The target is an L,D-transpeptidase from Paracoccaceae.

Target sequence: MVASGVAMLTLPYRADALTGPVSWQDHFETLENGAMLADTQARTLHVWGSDGSIHRLYPIAPPSGGRPLWRGHTQVVRKVVGPSWRPAPDLAARVPGLPGVIPPGPDNPLGSHALYLDWQGLRIHGRGENPRLRHAGEGISLANEHIAELFPLTRIGMPVKVL

Starting minibinder: MTRAEQFIELLREQEARGINMATVSDEELDAFIDGFFAKVPPSPELIREVKAFLAENPGLSDDQRSLLLYLIVRIREKLAQ

Modelled complex:
């Protein structure tokens, strides 16, 4: 998967080259609260800081399991370090012995951090180590190292566009 | 008192006890909201009230705004069940 981008200013993290330019101005009216663009086809999350001088790229995995992908504008409404996870009722019915709440840790499909969006259950989150729950997180996932780096750059109200 | 104002008043009661509901665990926050729903059932009308309250009250703290936005998420989750 190749993410598209123009030459970055002097950023500490440089994105991989992409097939076309990606400008925050094409997607957002302002960077007052920063912005994130999740390109689920390119499997890339673009992150801009509030002054536009920071533009970081992270590899992502889109929501899995054949679910319809929500697309559009949303925003960060809650941020959690070490999230707990409550399996959906249909998953709980299919996996005997699954706890009602999975605490933070390697078995938790949300991984080390979660950003909750104002669209119904959608999260930007890390990854767990339990292969039985690999696709259960229901959101856009990043490696734990990447979301740990991303997390302090985000704030409540930060706009997020999902393509 | 509107239902959105009732929720804010509950948050203020927690703040008076030194508890910021924006920073508690997911389990604690969800239990708090479920307690609110026991008295104020989720509905599309409640979503409209909370959105109107957010628009009419630009002076809300960032934490209060976050909690009201999260309340809307929880209402939508309940209505989808």
């Amino acid at each position: 998967m190749v993410a598209s981008g123009v030459a970055m200013l002097t950023l500490p993290y440089r994105a991989d080259a992409l097939t076309g330019p990606v400008s925050w101005q094409d997607h957002f009216e302002t960077l007052e609260n920063g912005a994130m663009l999740a390109d689920t086809q390119a499997r890339t999350l673009h992150v801009w800081g509030s002054d536009g001088s920071i533009h970081r790229l992270y590899p992502i995995a889109p929501p899995s399991g054949g679910r319809p992908l929500w697309r559009g504008h949303t925003q960060v409404v809650r941020k959690v370090v070490g999230p707990s996870w409550r399996p959906a009722p249909d998953l709980a019915a299919r996996v005997p012995g699954l706890p009602g709440v999975i605490p933070p840790g390697p078995d938790n499909p949300l991984g080390s951090h979660a950003l909750y969006l104002d669209w119904q259950g959608l999260r930007i989150h890390g990854r767990g180590e339990n292969p039985r729950l690999r696709h259960a997180g229901e959101g856009i996932s990043l490696a734990n190292e990447h979301i740990a780096e991303l997390f302090p750059l985000t704030r409540i109200g930060m706009p997020v566009k999902v393509l | 008192m509107t239902r959105a104002e009732q929720f804010i008043e509950l948050l203020r009661e927690q703040e008076a006890r030194g508890i910021n509901m924006a920073t508690v665990s997911d389990e604690e926050l969800d239990a708090f909201i479920d307690g609110f729903f026991a008295k104020v059932p989720p509905s599309p009308e409640l979503i409209r009230e909370v959105k109107a309250f957010l628009a009419e009250n630009p002076g809300l703290s960032d934490d209060q705004r976050s909690l009201l936005l999260y309340l809307i998420v929880r209402i939508r989750e309940k209505l989808a069940q």

All structures and binding outcomes below are computer predictions, not measurements.

The first mutant, E27D, seemed to leave predicted affinity intact. In the starting design, E27 on the binder's helix 2 made a hydrogen bond to target S84, while the shorter aspartate formed a salt bridge with target R86 instead. The charge was preserved, and one polar contact apparently made up for the other. The mutation was not kept.

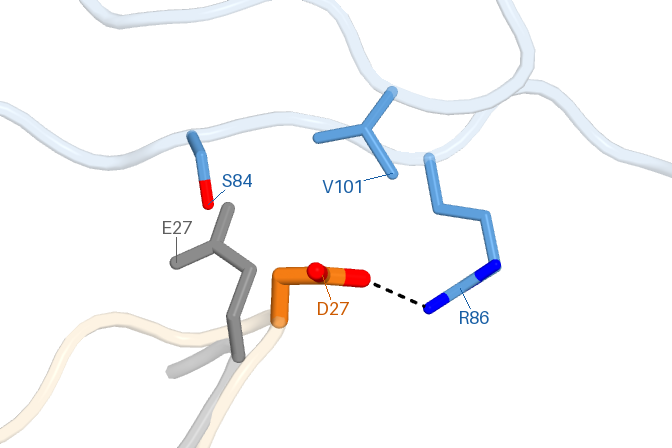
E27D beside target S84, R86 and V101, with the old side chain in gray, the new one in orange and target residues in blue. Dashes in these pictures mark polar contacts in a single prediction; the description keeps to bonds found in a majority of the models.

After E15A, the binder likely bound much more tightly. Position 15, in helix 1, had no consistent contact with the target as either glutamate or alanine, but things changed elsewhere. Binder D26 now rested against target Y116, E27 paired with target R86, and R65 leaned on target I156, while R76 lost its hydrogen bond to the backbone of target D118. Alanine favors helices and may have subtly changed how the binder sat, though the contacts don't establish a cause. This became the best design so far.

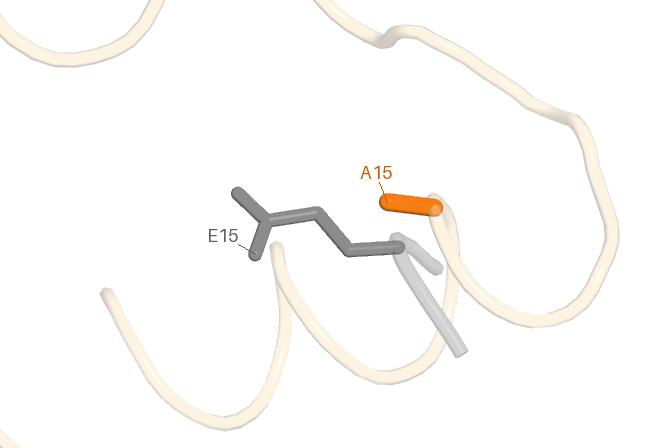
Binder mutation E15A, with no target residue near enough to be drawn.

For E27S, the prediction was far looser binding than the E15A design. The glutamate had formed a salt bridge with R86, in a target loop, and with serine the binder could not be placed reliably on the target. Serine is short and neutral, so it probably could not replace that attraction. E27 stayed.

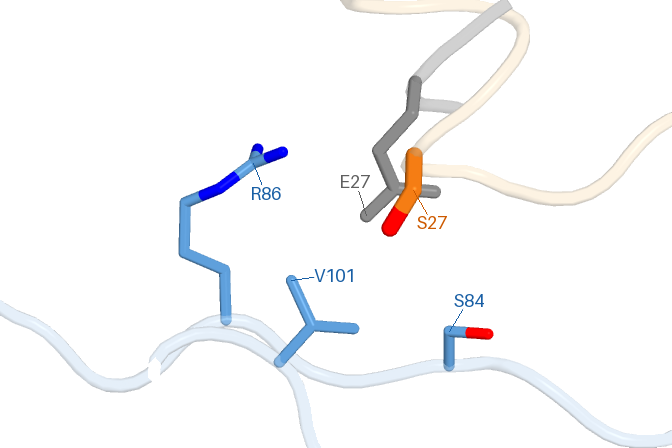
E27S with target S84, R86 and V101.

D62Y was expected to weaken binding severely. Binder D62, in helix 4, had only grazed target I156. An aromatic ring next to an isoleucine can add hydrophobic contact, but this mutant gave no trustworthy bound structure. The ring may have been too bulky, or the aspartate may have helped stabilize its helix. Its light contact alone doesn't explain the loss, and D62 was retained.

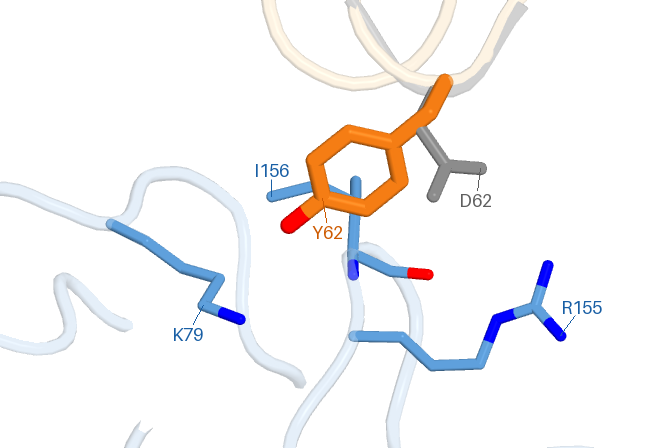
D62Y overlaid on the earlier design's pose, with target K79, R155 and I156.

E27K seemed to diminish predicted affinity sharply and was discarded. It put a positive charge where the binder's glutamate had paired with target R86, and no dependable binding mode emerged. Repulsion between lysine and arginine is plausible, although the serine result suggested that losing the acid was damaging enough.

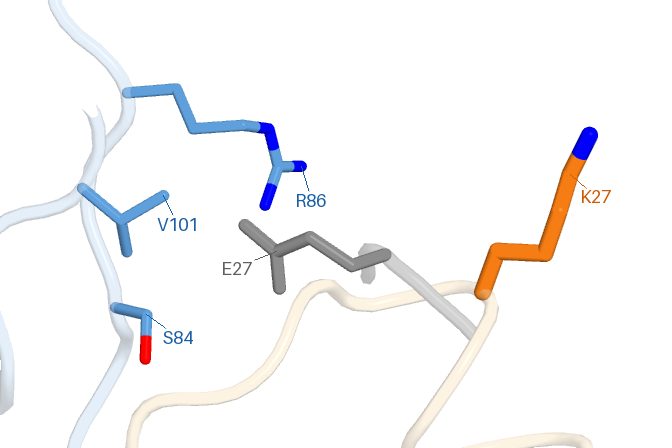
E27K with target S84, R86 and V101.

With D26E, the binder likely bound much more loosely. D26, in helix 2, had formed a salt bridge with target R78 while both hydrogen bonding to and lying against target Y116, two residues in strands. Glutamate kept the Y116 interactions but lost the salt bridge. Binder A22 also lost its backbone hydrogen bond to R78, and E27 lost its pairing with R86. Regaining the bond from binder R76 to the target D118 backbone did not compensate. Since the charge was unchanged, the extra methylene probably spoiled a close geometric fit around R78. D26 stayed.

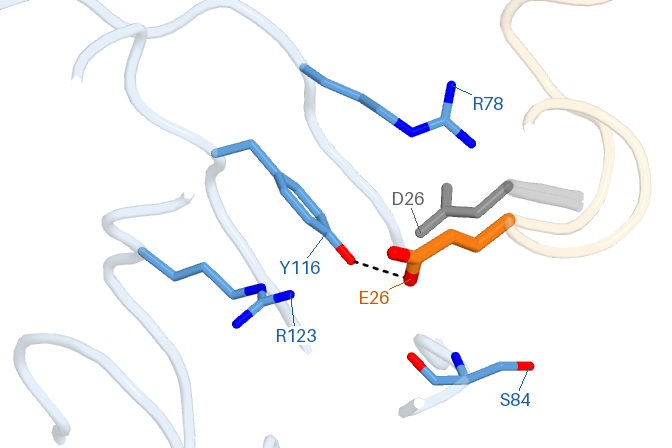
D26E with target R78, S84, Y116 and R123.

E27Q came out far weaker in predicted binding than the best design so far, and was dropped. Glutamine has nearly the size and shape of glutamate and can still hydrogen bond, but it is neutral. The binder's salt bridge to target R86 was no longer possible, and its position on the target became uncertain. This pointed to charge as the important property at position 27.

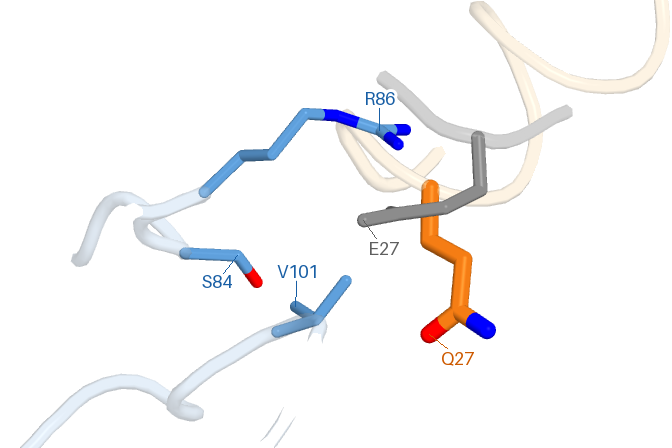
E27Q with target S84, R86 and V101.

The combination of D26Q, D62E and R76Q was expected to weaken binding greatly. Binder D26 had engaged target R78 and Y116, whereas D62 and R76, both in helix 4, had only brushed target I156 and D118, respectively. The mutant had no reliable bound arrangement. Lengthening and neutralizing residue 26 is a reasonable suspect given D26E, but the effects could not be separated. None of the three was kept.

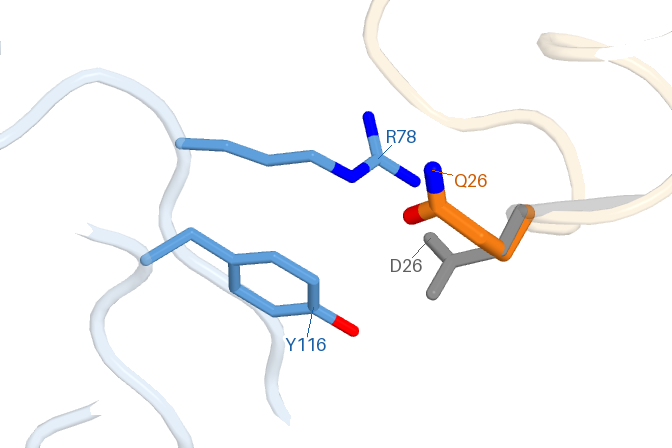
D26Q overlaid on the earlier design's pose, with target R78 and Y116.

Together, A22Y, E27Q and D62V seemed to cut predicted affinity drastically. A22, in a binder loop, had bonded to target R78 through its backbone, E27 had paired with R86, and D62 had sat at the edge of I156. No convincing complex was obtained, and the set was dropped. Because E27Q had done similar damage alone, this said little about tyrosine at 22 or valine at 62.

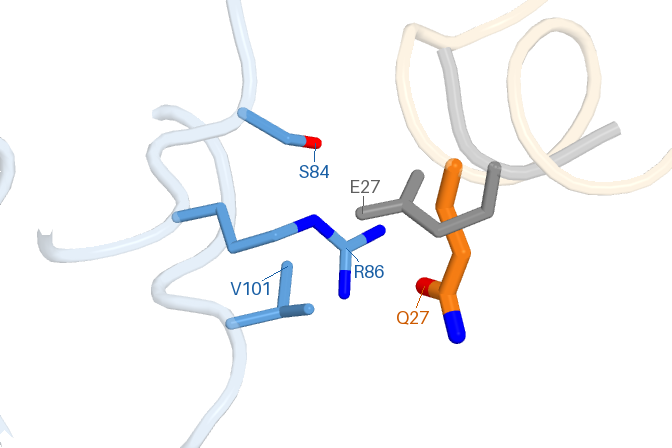
E27Q from the triple mutant, with target S84, R86 and V101.

After E27N, binding was likely far looser. The asparagine replaced the salt bridge to target R86 with a hydrogen bond and made contact with target V101, while binder D30 picked up its own salt bridge to R86. Even so, a neutral amide at 27 with an acid nearby apparently could not substitute for an acid at 27 itself. The mutation was not carried forward.

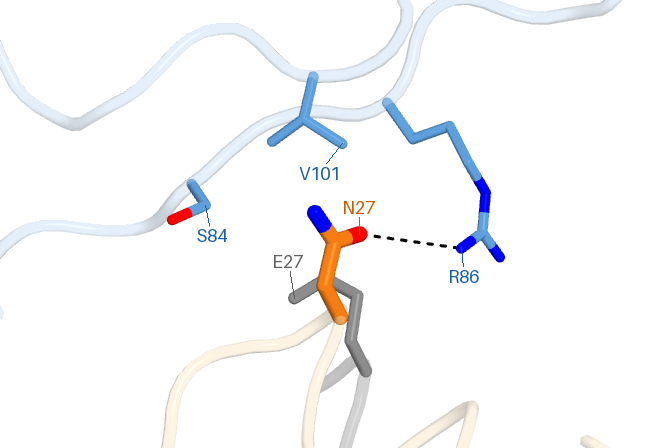
E27N with target S84, R86 and V101.

R76Y was predicted to bind far more loosely than the best design so far. The binder's arginine had made only glancing contact with target D118, yet with tyrosine the binder found no well-defined placement. A positive charge near that acidic residue may have helped at a distance, or the rigid ring may have fitted poorly. The contacts did not settle the question, and R76 stayed.

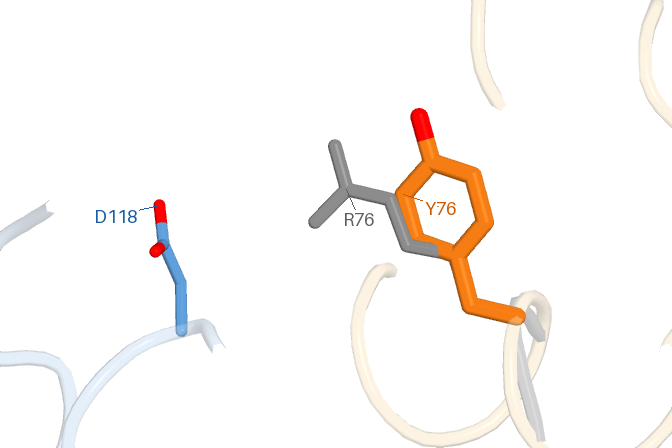
R76Y overlaid on the earlier design's pose, with target D118.

E77R was expected to weaken binding considerably. Binder E77, in helix 4, had rested against target Q120. The arginine formed a salt bridge with target D118, and the binder shifted on the target. Binder T23 now touched target V80 and made a backbone-to-backbone hydrogen bond with S84, and binder S25 met target W85. However, D26 lost its salt bridge to R78 and its hydrogen bond to Y116, and E27 lost R86. The new contacts appeared to be a poor trade for the helix 2 network, and the mutation was discarded.

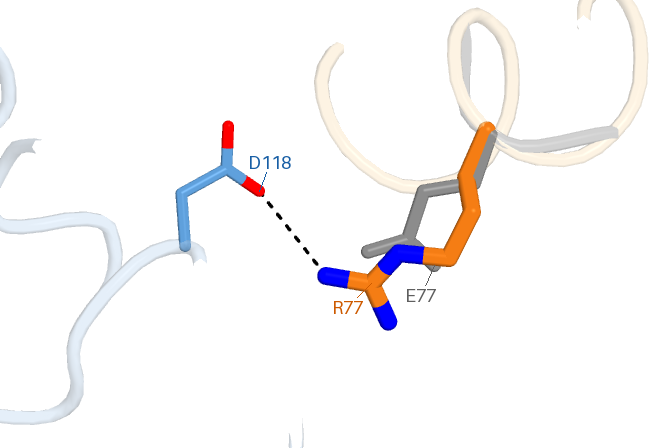
E77R with target D118, showing the old binder overlaid on the new pose.

L11V seemed to enhance predicted affinity. Neither leucine nor the smaller, branched valine made lasting contact with the target from this position in helix 1. A change in the binder's internal packing is possible, but the contacts offer no explanation. With L11V added to E15A, this became the best design so far.

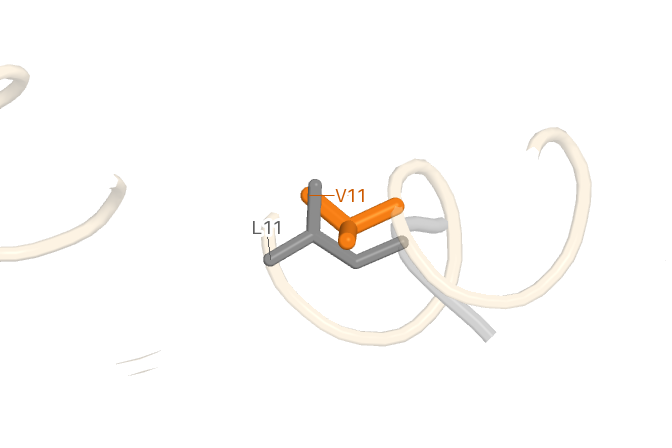
Binder mutation L11V, with no target residue within drawing range.

With V24I, P41E and S66V, the binder likely bound much less tightly. Loop residue V24 had made a backbone hydrogen bond to target R78, and P41, in another loop, had no regular target contact. S66, in helix 4, had hydrogen bonded to the backbone of target V77 and nestled against I156. The mutant could not be positioned with any certainty. Valine lacks serine's hydroxyl, which may have mattered, but the other mutations could also have contributed. All three were dropped.

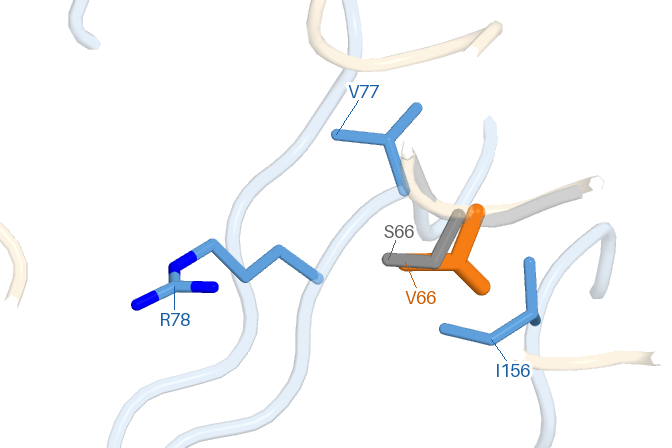
S66V overlaid on the earlier design's pose, with target V77, R78 and I156.

For E27L, the prediction was weaker binding than the best design so far, though the drop was not drastic. In that design, E27 both paired with target R86 and lay against V101. Leucine only skimmed R86, while binder R76 recovered its hydrogen bond to the target D118 backbone. As with the other non-acidic replacements, the missing negative charge was the likely problem. The contacts did not show why the penalty was milder, and E27 stayed.

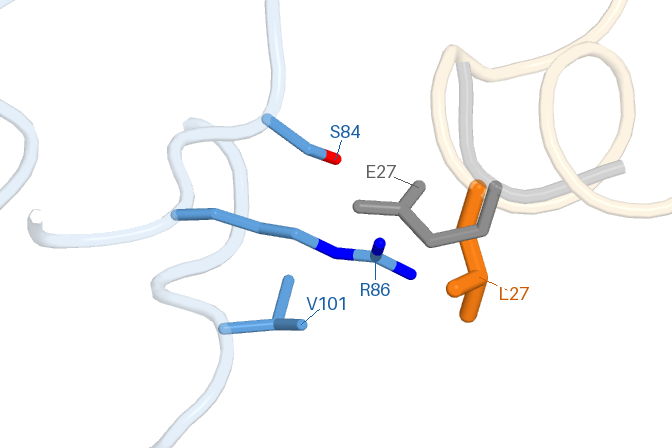
E27L with target S84, R86 and V101.

S25P, V73Q and R76K together were expected to weaken binding substantially. Binder S25, in the loop before helix 2, had been in marginal contact with target R78. In helix 4, V73 had sat against target D118, and R76 had just reached it. No credible bound structure resulted. Proline restricts the backbone, glutamine replaces a compact hydrophobic group with a polar one, and lysine keeps the charge with less reach. Any of these could have been responsible, and none was kept.

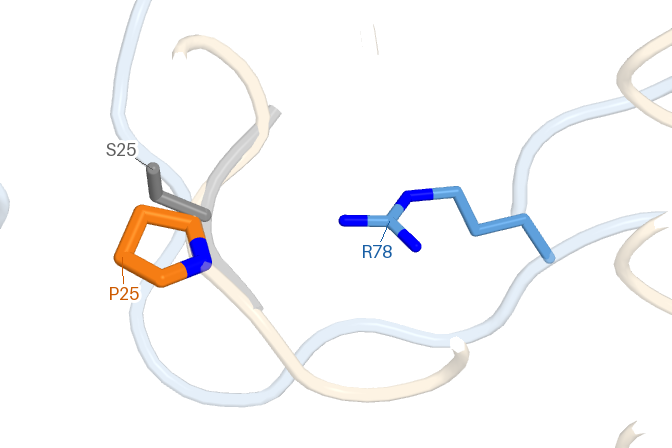
S25P overlaid on the earlier design's pose, with target R78.

The combination of E27D, E56R and Y70M seemed to enhance predicted affinity. Binder D27 kept the salt bridge with target R86 but gave up the V101 contact. Position 56, in helix 3, had no persistent target contact before or after. In helix 4, Y70 had lain against target R78, and methionine reached both V77 and R78, perhaps because its flexible, nonpolar side chain followed that strand more closely. E27D alone had made little predicted difference in the starting design, but no mutation here can be credited individually. All three were kept.

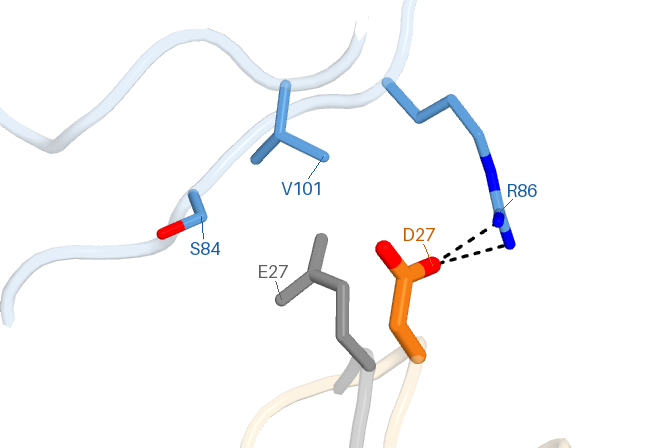
E27D from the triple mutant, with target S84, R86 and V101.

That mutant was the best design overall. It carried L11V, E15A, E27D, E56R and Y70M, had a confidently modelled interface, and was predicted to bind far better than the starting design.

Final sequence: MTRAEQFIELVREQAARGINMATVSDDELDAFIDGFFAKVPPSPELIREVKAFLARNPGLSDDQRSLLLMLIVRIREKLAQ

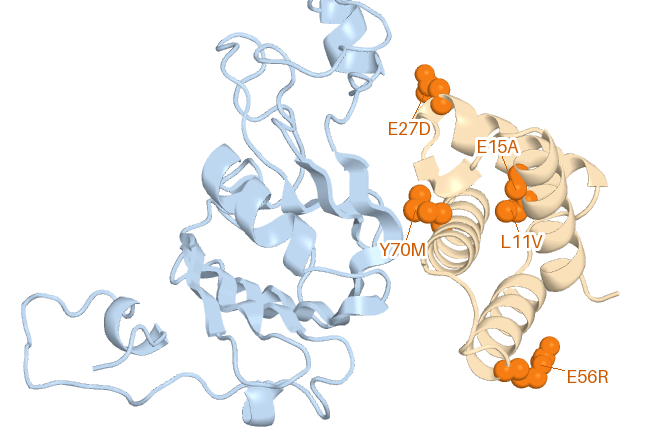
The final complex, with the target in pale blue, the binder in pale orange and side chains that differ from the start as orange spheres.

For this target, the predictions favored a binder built around target R78. The binder's backbone at A22 and V24 hydrogen bonded to it, L29 and M70 lay against it, and D26 supplied a salt bridge while also engaging target Y116. Position 26 appeared to need aspartate specifically, since even glutamate fared badly. Position 27 needed a negative charge facing target R86, with either aspartate or glutamate serving.

Helix 4 supplied most of the remaining interface. The favored design had a small hydroxyl side chain at S66 for the target V77 backbone, with D62, R65 and S66 around target I156. Its nonpolar side chains were L69 against target Q75 and V77, M70 against V77 and R78, and V73 against D118. These positions were mostly changed in combination or not at all, so their preferences are less certain.

The predictions argued against lengthening residue 26, removing the charge at 27, placing tyrosine at 62 or 76, and using arginine at 77, which gained a salt bridge but displaced the binder. They also favored alanine at 15 and valine at 11, so positions away from the interface deserve attention too.